Target, a GNAT family acetyltransferase from Actinomycetaceae (possibly one domain of it): MAIKIVNEASKVVVDGMNRLLPQLSSSATSMSEEDVARFLEQPSTTLFVYTPDDDPDNILGMLTLVVFEIPTGIRAWVEDVVVAEETRGQGAGRQLVDASVEYAHKIGAKTVDLTSRPTREAANRLYRRTGFEQRETNVYRYNC

Starting binder, a nanobody (VHH) of 112 residues: EVQLVESGGGLVQAGGSLRLSCVASGIITDLTPLAWYRQPPGNERDWVATIYLSVTNYADSVKGRFTVSRDNAKNTLYLQMNSLEPEDTATYYCWDMKKDIWGQGTLVTVSS

Predicted complex (target, then binder):
């Protein structure tokens, strides 16, 4: 199993992302090759994928890391972490999270943030095991 | 397409200084996260330094002795290495972190 950074919107990548997206949201729509290319070309985003060593075209998990600078420093956010149901329990989520945190650390982000619903018990266990701490703060959402 | 070519390696006595360069064949900007790694003989590649936007970051083992910088007009990443120690002996690589592109490496040997 290997963690890789994705840089091109190949058919393999587009198909792999579209297989995983429904697990993130029941209302997720498929991405076109153009949508994926536009997503991958953003300087602030990095897509990590989890693939078998013997089948690197088989994307079994993904994680998006967003890195940006504000006046108080470089910040990083983990978004859209998903692992295929058939590979759960094999450490894919941990490997994805660990790779993204290491990348953010080397870039000079002082912290890596994420949000997770309290009901996402498996995800929350993963984040604690990989070293995230639950903050005592409020998260507010404005619906547009 | 980006290719990275390191240069400036060589033999230097302990306590000496050396400046490495990494020239990119394509355009680099402040939004290009660039890093130096090194591979000591018989060992794995170790992170040395990263530059991204206005921020530089260093491995503890080189902090205070090494300085990473870049000149975007020349598409070049630099590593200034001062107070070199025999333990700094390694092949040094530059890495475009987002594109996952590595250079070929340049050998630095620090003699006692």
């Amino acid at each position: 199993m290997a963690i890789k950074i994705v840089n091109e919107a190949s058919k393999v990548v587009v198909d792999g992302m579209n297989r995983l997206l429904p697990q993130l949201s029941s209302s997720a729509t498929s991405m076109s090759e153009e949508d994926v290319a536009r997503f991958l070309e953003q300087p602030s985003t990095t897509l990590f994928v989890y693939t078998p060593d013997d089948d690197p075209d088989n994307i079994l998990g993904m994680l998006t890391l967003v890195v940006f600078e504000i006046p108080t420093g470089i910040r990083a956010w983990v978004e859209d972490v998903v692992v295929a149901e058939e590979t759960r329990g094999q450490g894919a989520g941990r490997q994805l999270v660990d790779a993204s945190v290491e990348y953010a650390h080397k870039i000079g982000a002082k912290t890596v943030d994420l949000t997770s619903r309290p009901t996402r018990e498996a995800a929350n266990r993963l984040y604690r095991r990989t070293g995230f701490e639950q903050r005592e703060t409020n998260v507010y959402r404005y619906n547009c | 397409e980006v290719q990275l070519v390191e240069s400036g390696g060589g033999l230097v006595q302990a306590g000496g200084s050396l400046r490495l360069s990494c020239v990119a064949s394509g355009i680099i900007t402040d939004l290009t996260p660039l890093a130096w790694y090194r591979q000591p003989p018989g060992n794995e590649r170790d992170w040395v330094a990263t530059i991204y936007l206005s921020v530089t970051n260093y491995a503890d083992s080189v902090k205070g002795r090494f300085t990473v910088s870049r000149d975007n007009a020349k598409n070049t990443l630099y590593l200034q290495m001062n107070s070199l120690e025999p333990e700094d002996t390694a092949t040094y690589y530059c890495w475009d972190m987002k594109k996952d592109i590595w250079g070929q490496g340049t050998l630095v040997t620090v003699s006692s």

Residues are numbered sequentially along each chain, without an antibody numbering scheme. Every structure and outcome below was predicted by computer, and none was tested experimentally.

The target's site combined a helix carrying Tyr103, His105, Lys106 and Ile107, a strand surface bearing Val67, Glu69 and Ile74, and a region formed by Ile5, Asn7 and the stretch from Leu40 to Thr46. The starting binder lay against the helix with residues from its framework and all three CDRs. Its CDR2 also covered the strand surface, while CDR1 met the target's Pro43 and CDR3 reached Asn7 and the backbone around Gln42. Each mutant was made from the best design so far, called the current lead, and compared with it.

## Mutant 1: S54R/M97Y

At first pass, S54R/M97Y seemed to hurt predicted binding. In the binder's CDR2, Ser54 had hydrogen-bonded to the target's Glu69, whereas Arg54 formed a salt bridge with it and a hydrogen bond to the backbone of the target's Pro71. In CDR3, Met97 had rested on the target's Tyr103 and Ile107, and Tyr97 exchanged Ile107 for Lys106.

Nearby, the binder's Lys98 and Lys99 lost hydrogen bonds to the target's Leu40 and Asn7, respectively. The rigid ring may have displaced CDR3, although the two mutations could not be judged separately. The starting design remained the lead.

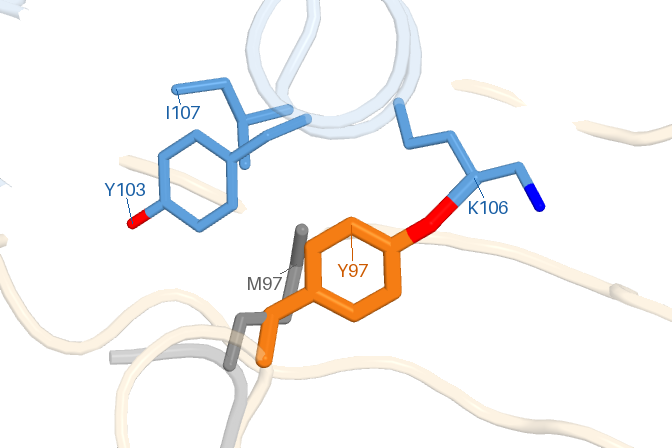
M97Y beside the target's Tyr103, Lys106 and Ile107, with the old side chain in gray, the new one in orange and target residues in blue. The close-ups each come from a single predicted structure, whose polar contacts are dashed; the discussion ignores those that don't recur across predictions.

## Mutant 2: T50W

T50W made the binder bind the target far worse in the prediction. Thr50, in CDR2, had lain against the target's Lys106 and Ile107 and hydrogen-bonded to the Lys106 backbone. With tryptophan there, the binder could not be placed reliably. A large indole probably could not fit where a small hydroxyl-bearing side chain had approached the helix so closely. Thr50 stayed.

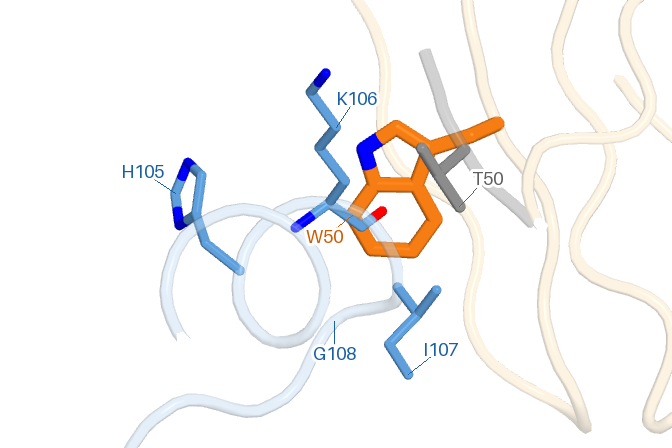
T50W with the target's His105, Lys106, Ile107 and Gly108.

## Mutant 3: Y52R/D100N

The Y52R/D100N variant was predicted to be a worse binder than the current lead. Tyr52 in CDR2 had spanned the target's Val67, Ile74 and Ile107, but Arg52 reached only Ile107, and the binder's Ser54 lost its hydrogen bond to the target's Glu69. In CDR3, Asp100 had only grazed the target's Asn7, while Asn100 settled against Ile5.

A flexible, charged side chain is a poor cover for a hydrophobic patch, which made Y52R the likelier cause. Neither mutation was kept.

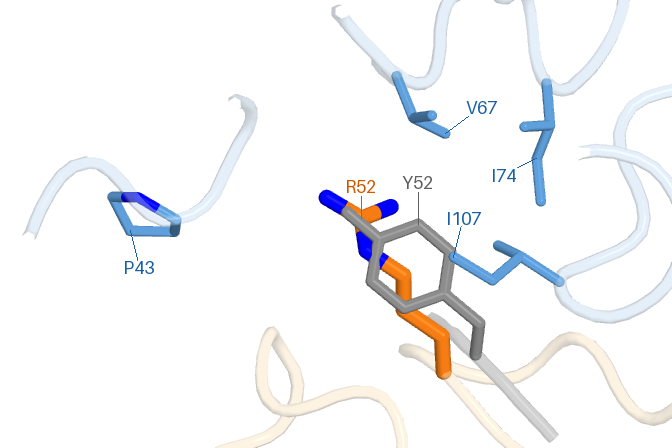
Y52R with the target's Pro43, Val67, Ile74 and Ile107.

## Mutant 4: L53R/V55T

The modelling indicated that L53R/V55T strengthened the interface with the target. The binder's Leu53 had leaned on the target's Glu69 with nothing to offer its charge. Arg53 kept that contact and added a salt bridge. Thr55, similar in shape to the valine it replaced, stayed on the target's Ile74, and the binder's Asp100 now touched the target's Ile5.

Charge pairing was the most plausible source of the gain, though neither CDR2 mutation was tested alone. This mutant became the current lead.

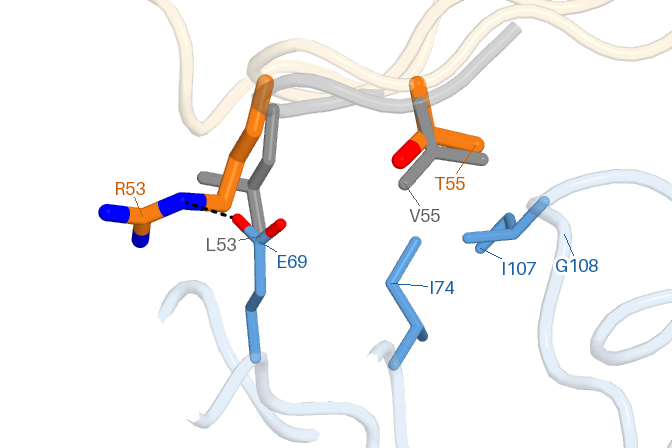
L53R/V55T with the target's Glu69, Ile74, Ile107 and Gly108.

## Mutant 5: T50N/Y52W

The T50N/Y52W variant's predicted grip on the target was much looser than before, and no dependable binding arrangement emerged. In the lead, the binder's Thr50 had bonded to the backbone of the target's Lys106, and Tyr52 had covered the target's Val67, Ile74 and Ile107. Asparagine places its polar groups differently from threonine, and tryptophan needs more room than tyrosine, so either might have upset the fit. Both were discarded.

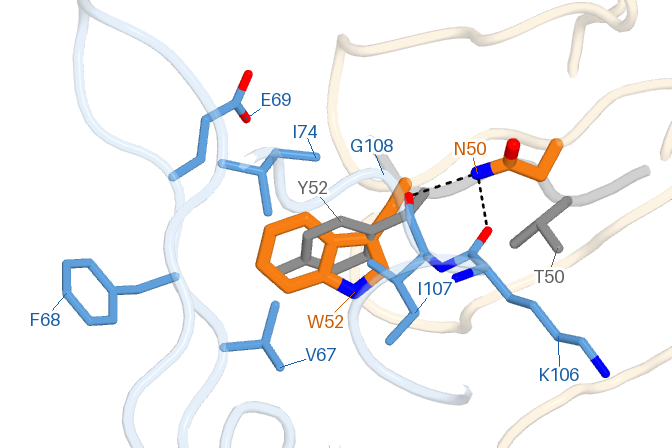
T50N/Y52W with the target's Val67, Glu69, Ile74, Lys106 and Ile107.

## Mutant 6: Y52F/N57H

Computed binding under Y52F/N57H was impaired. The binder's Phe52 touched the same hydrophobic patch as tyrosine had. His57, also in CDR2, preserved the hydrogen bond from Asn57 to the backbone of the target's His105 and added contacts with His105, Lys106 and Gly108.

These contacts did not explain the decline, a reminder that touching more of a target need not improve a design. The lead was unchanged.

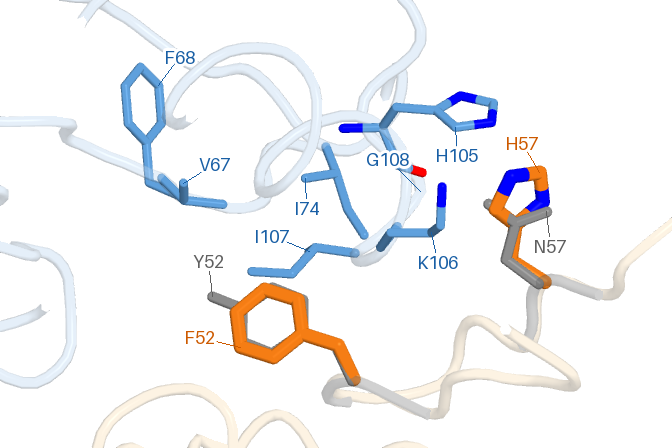
Y52F/N57H with the target's Val67, Ile74, His105, Lys106, Ile107 and Gly108.

## Mutant 7: R53L/K98Y

On a first look at the prediction, R53L/K98Y appeared to hurt binding badly, leaving the binder without a credible position on the target. Returning to Leu53 removed the charge that had paired with the target's Glu69. Tyr98 replaced a CDR3 lysine that had touched the target's Pro43 and hydrogen-bonded to the backbone of Leu40 and Thr45.

The starting design had docked with Leu53, so that reversal alone was unlikely to explain the collapse. Disturbing two separate polar anchors at once may have been too much. The lead kept Arg53 and Lys98.

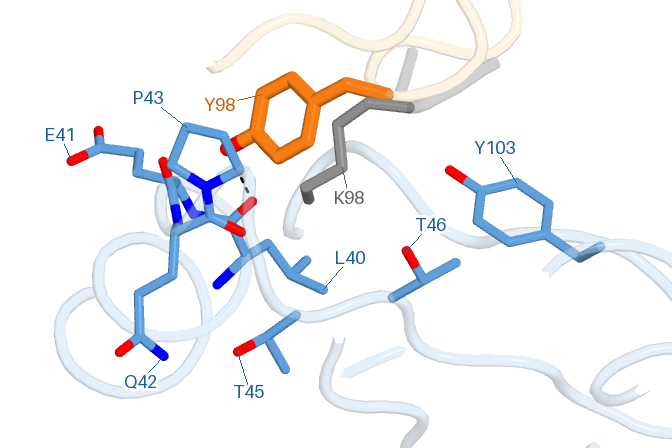
K98Y with the target's Leu40, Gln42, Pro43, Thr45 and Tyr103.

## Mutant 8: T29N

With T29N, the binder was expected to bind the target about as well as before. Neither threonine nor asparagine at this CDR1 position made a lasting contact with the target, so exchanging one small polar residue for another presumably had little to alter. It was not carried forward.

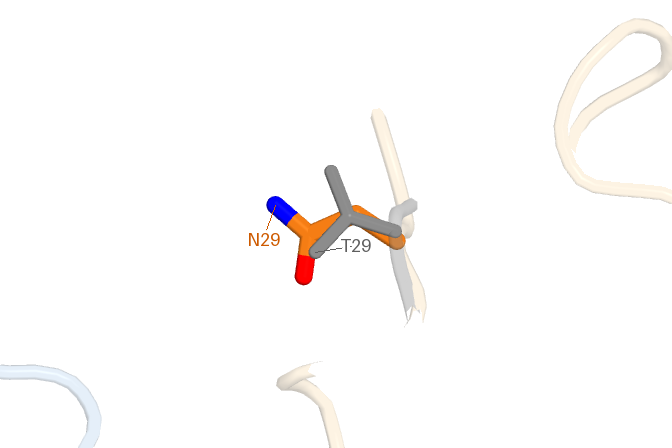
T29N, with no target residue close enough to be drawn.

## Mutant 9: K98R

The K98R variant came out as a worse predicted binder than the current lead. The binder's Arg98 kept the hydrogen bonds to the backbone of the target's Leu40 and Thr45 and added bonds to Asn7 and the Gln42 backbone. It rested on Thr45 instead of Pro43.

The extra bonds gave no hint of the loss. Positive charge alone was evidently insufficient, and lysine's compact tip may have suited this cluster of backbone carbonyls better than a broad guanidinium group. Lys98 was retained.

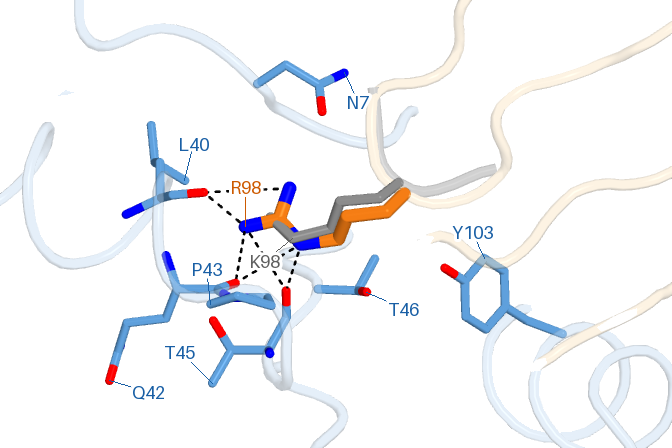
K98R with the target's Asn7, Leu40, Gln42, Pro43 and Thr45.

## Mutant 10: T55S

According to the model, T55S left the interface essentially intact. The binder's Ser55 still met the target's Ile74, suggesting that threonine's methyl group was dispensable. The binder's Thr50 and Trp95 picked up contacts with the target's Ile107 and Tyr103, respectively, without clear benefit. The lead kept Thr55.

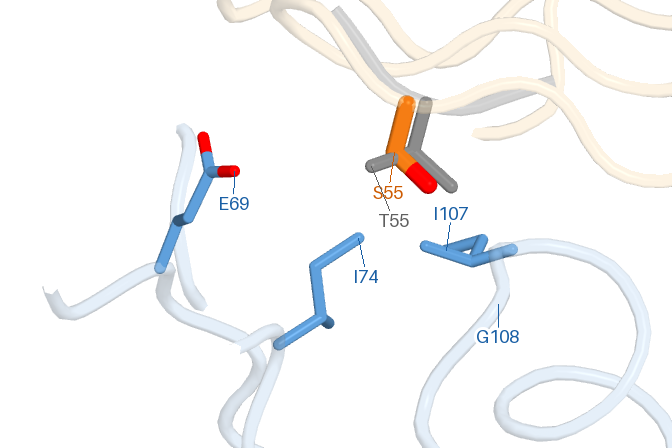
T55S with the target's Glu69, Ile74, Ile107 and Gly108.

## Mutant 11: S54G/D100Q

The modelled grip of the S54G/D100Q variant was tighter than before. The binder's Ser54 had by now only brushed the target's Glu69, and Gly54 made no persistent contact. Gln100 lay against the target's Ile5, as aspartate had, and the backbone of the binder's Lys98 regained a hydrogen bond to the target's Asn7.

A neutral glutamine may be a better neighbor for isoleucine than a carboxylate, and glycine may have eased the CDR2 turn beside Arg53. Their separate effects were unresolved, and both passed into the new lead.

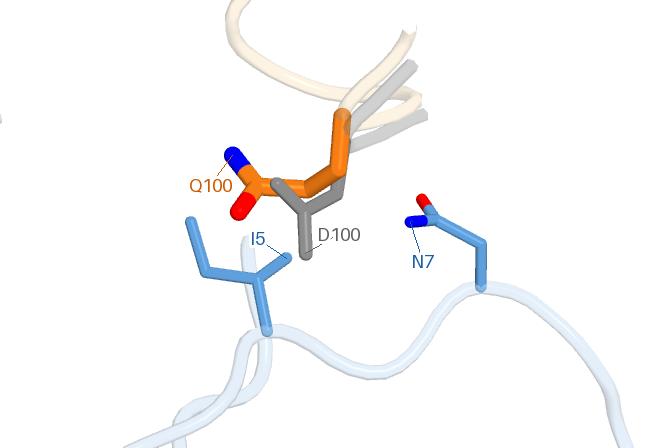
D100Q with the target's Ile5 and Asn7.

## Mutant 12: Y52V

Predicted binding under Y52V was severely impaired. The binder's Val52 still touched the target's Ile74 and Ile107 but no longer reached Val67. Because this mutation was made alone, it showed that a hydrophobic side chain was not enough here. The patch apparently needed the reach and flat face of tyrosine, which stayed in the lead.

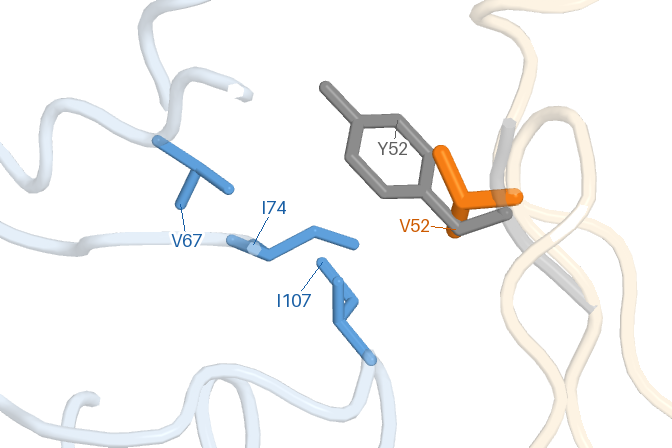
Y52V with the target's Val67, Ile74 and Ile107.

## Mutant 13: M97F/Q100D

M97F/Q100D looked very harmful to predicted binding. The binder's Met97 had rested on the target's Tyr103, and Phe97 spread onto Lys106 and Ile107 as well. Restoring Asp100 reduced glutamine's contact with the target's Ile5 to a glancing touch of Ile5 and Asn7.

Both mutants with a ring at position 97 had now fared worse, hinting that flexible methionine fitted the helix better. Each carried another mutation, however, and here the returning carboxylate could have shared the blame. The lead stood.

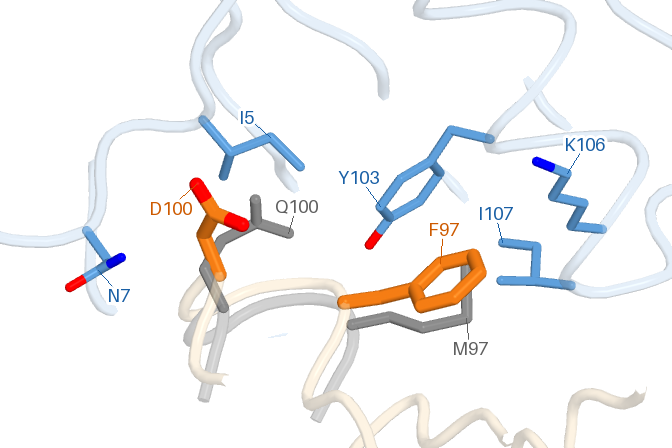
M97F/Q100D with the target's Ile5, Asn7, Tyr103, Lys106 and Ile107.

## Mutant 14: L31Y/K98Y

L31Y/K98Y made the binder bind worse in the calculation. In CDR1, Tyr31 met the target's Pro43 just as leucine had. The binder's Tyr98 lay against the target's Ile5, Asn7 and Thr46 and kept hydrogen bonds to Asn7 and Leu40, but lost lysine's bonds to the Gln42 and Thr45 backbone. The binder's Pro33 also left the target's Ile107.

Ring contacts seemed a poor substitute for lysine's polar network, though L31Y may have contributed. Neither mutation was adopted.

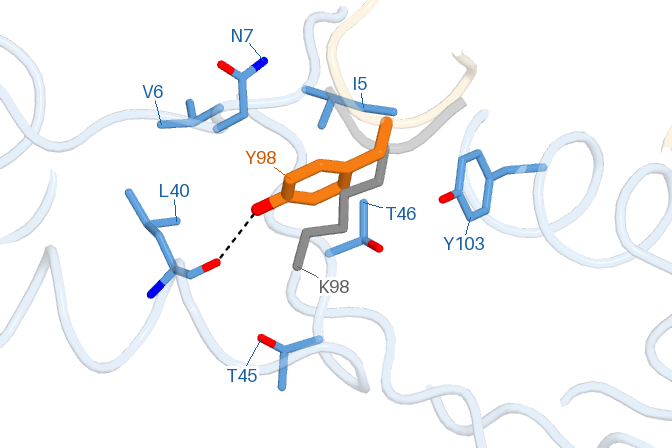
K98Y with the target's Ile5, Asn7, Leu40, Thr45 and Thr46.

## Mutant 15: L31D

The L31D variant was a better predicted binder than the current lead. The binder's Asp31 touched the target's Pro43, as Leu31 had, so the contacts offered no explanation. One possibility was that this position remained partly exposed to water, favoring a short polar side chain. The mutation was kept.

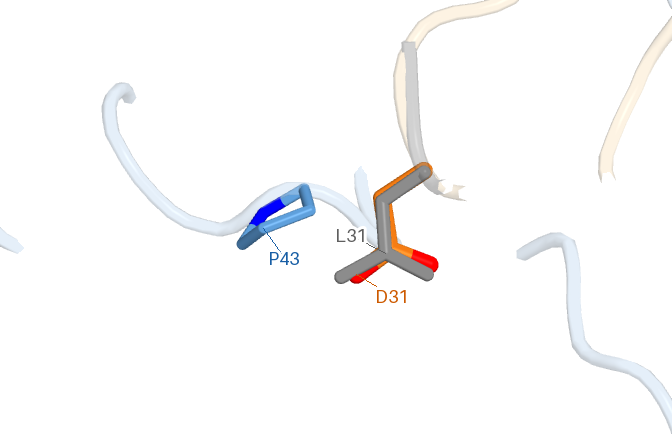
L31D with the target's Pro43.

## The design and its target

The best design overall was mutant 15, which carried L31D/L53R/S54G/V55T/D100Q. It had a confidently modelled interface and was predicted to bind far better than the starting nanobody.

Final sequence: EVQLVESGGGLVQAGGSLRLSCVASGIITDDTPLAWYRQPPGNERDWVATIYRGTTNYADSVKGRFTVSRDNAKNTLYLQMNSLEPEDTATYYCWDMKKQIWGQGTLVTVSS

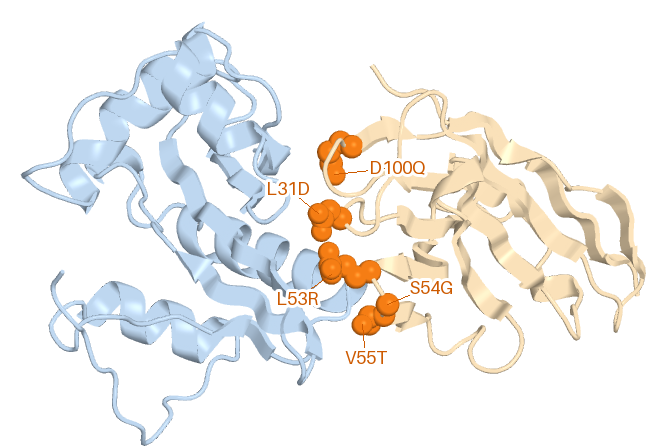
The whole final complex, with the target in pale blue, the binder in pale orange and side chains that differ from the start as orange spheres.

The predictions favored a binder built around Thr50, Tyr52 and Lys98, each of which gave a worse design when replaced alone. Position 50 appeared to need a small hydrogen-bonding residue against the backbone of the target's Lys106. Position 52 favored tyrosine across the target's Val67, Ile74 and Ile107, and position 98 favored lysine at the target's backbone around Gln42 and Thr45. The binder's Pro33, Tyr37 and Trp47 were never varied and, together with Asn57, supported the contact with the helix.

Around this core, the predictions favored aspartate at position 31 beside the target's Pro43 and accepted threonine or serine at 55. On evidence from paired mutations, they also favored Arg53 opposite the target's Glu69, glycine at 54, flexible Met97 on the target's Tyr103 and neutral Gln100 beside its Ile5. They argued against bulk at position 50, a short or charged side chain at 52, rings at 97 or 98, and even the conservative exchange of Lys98 for arginine.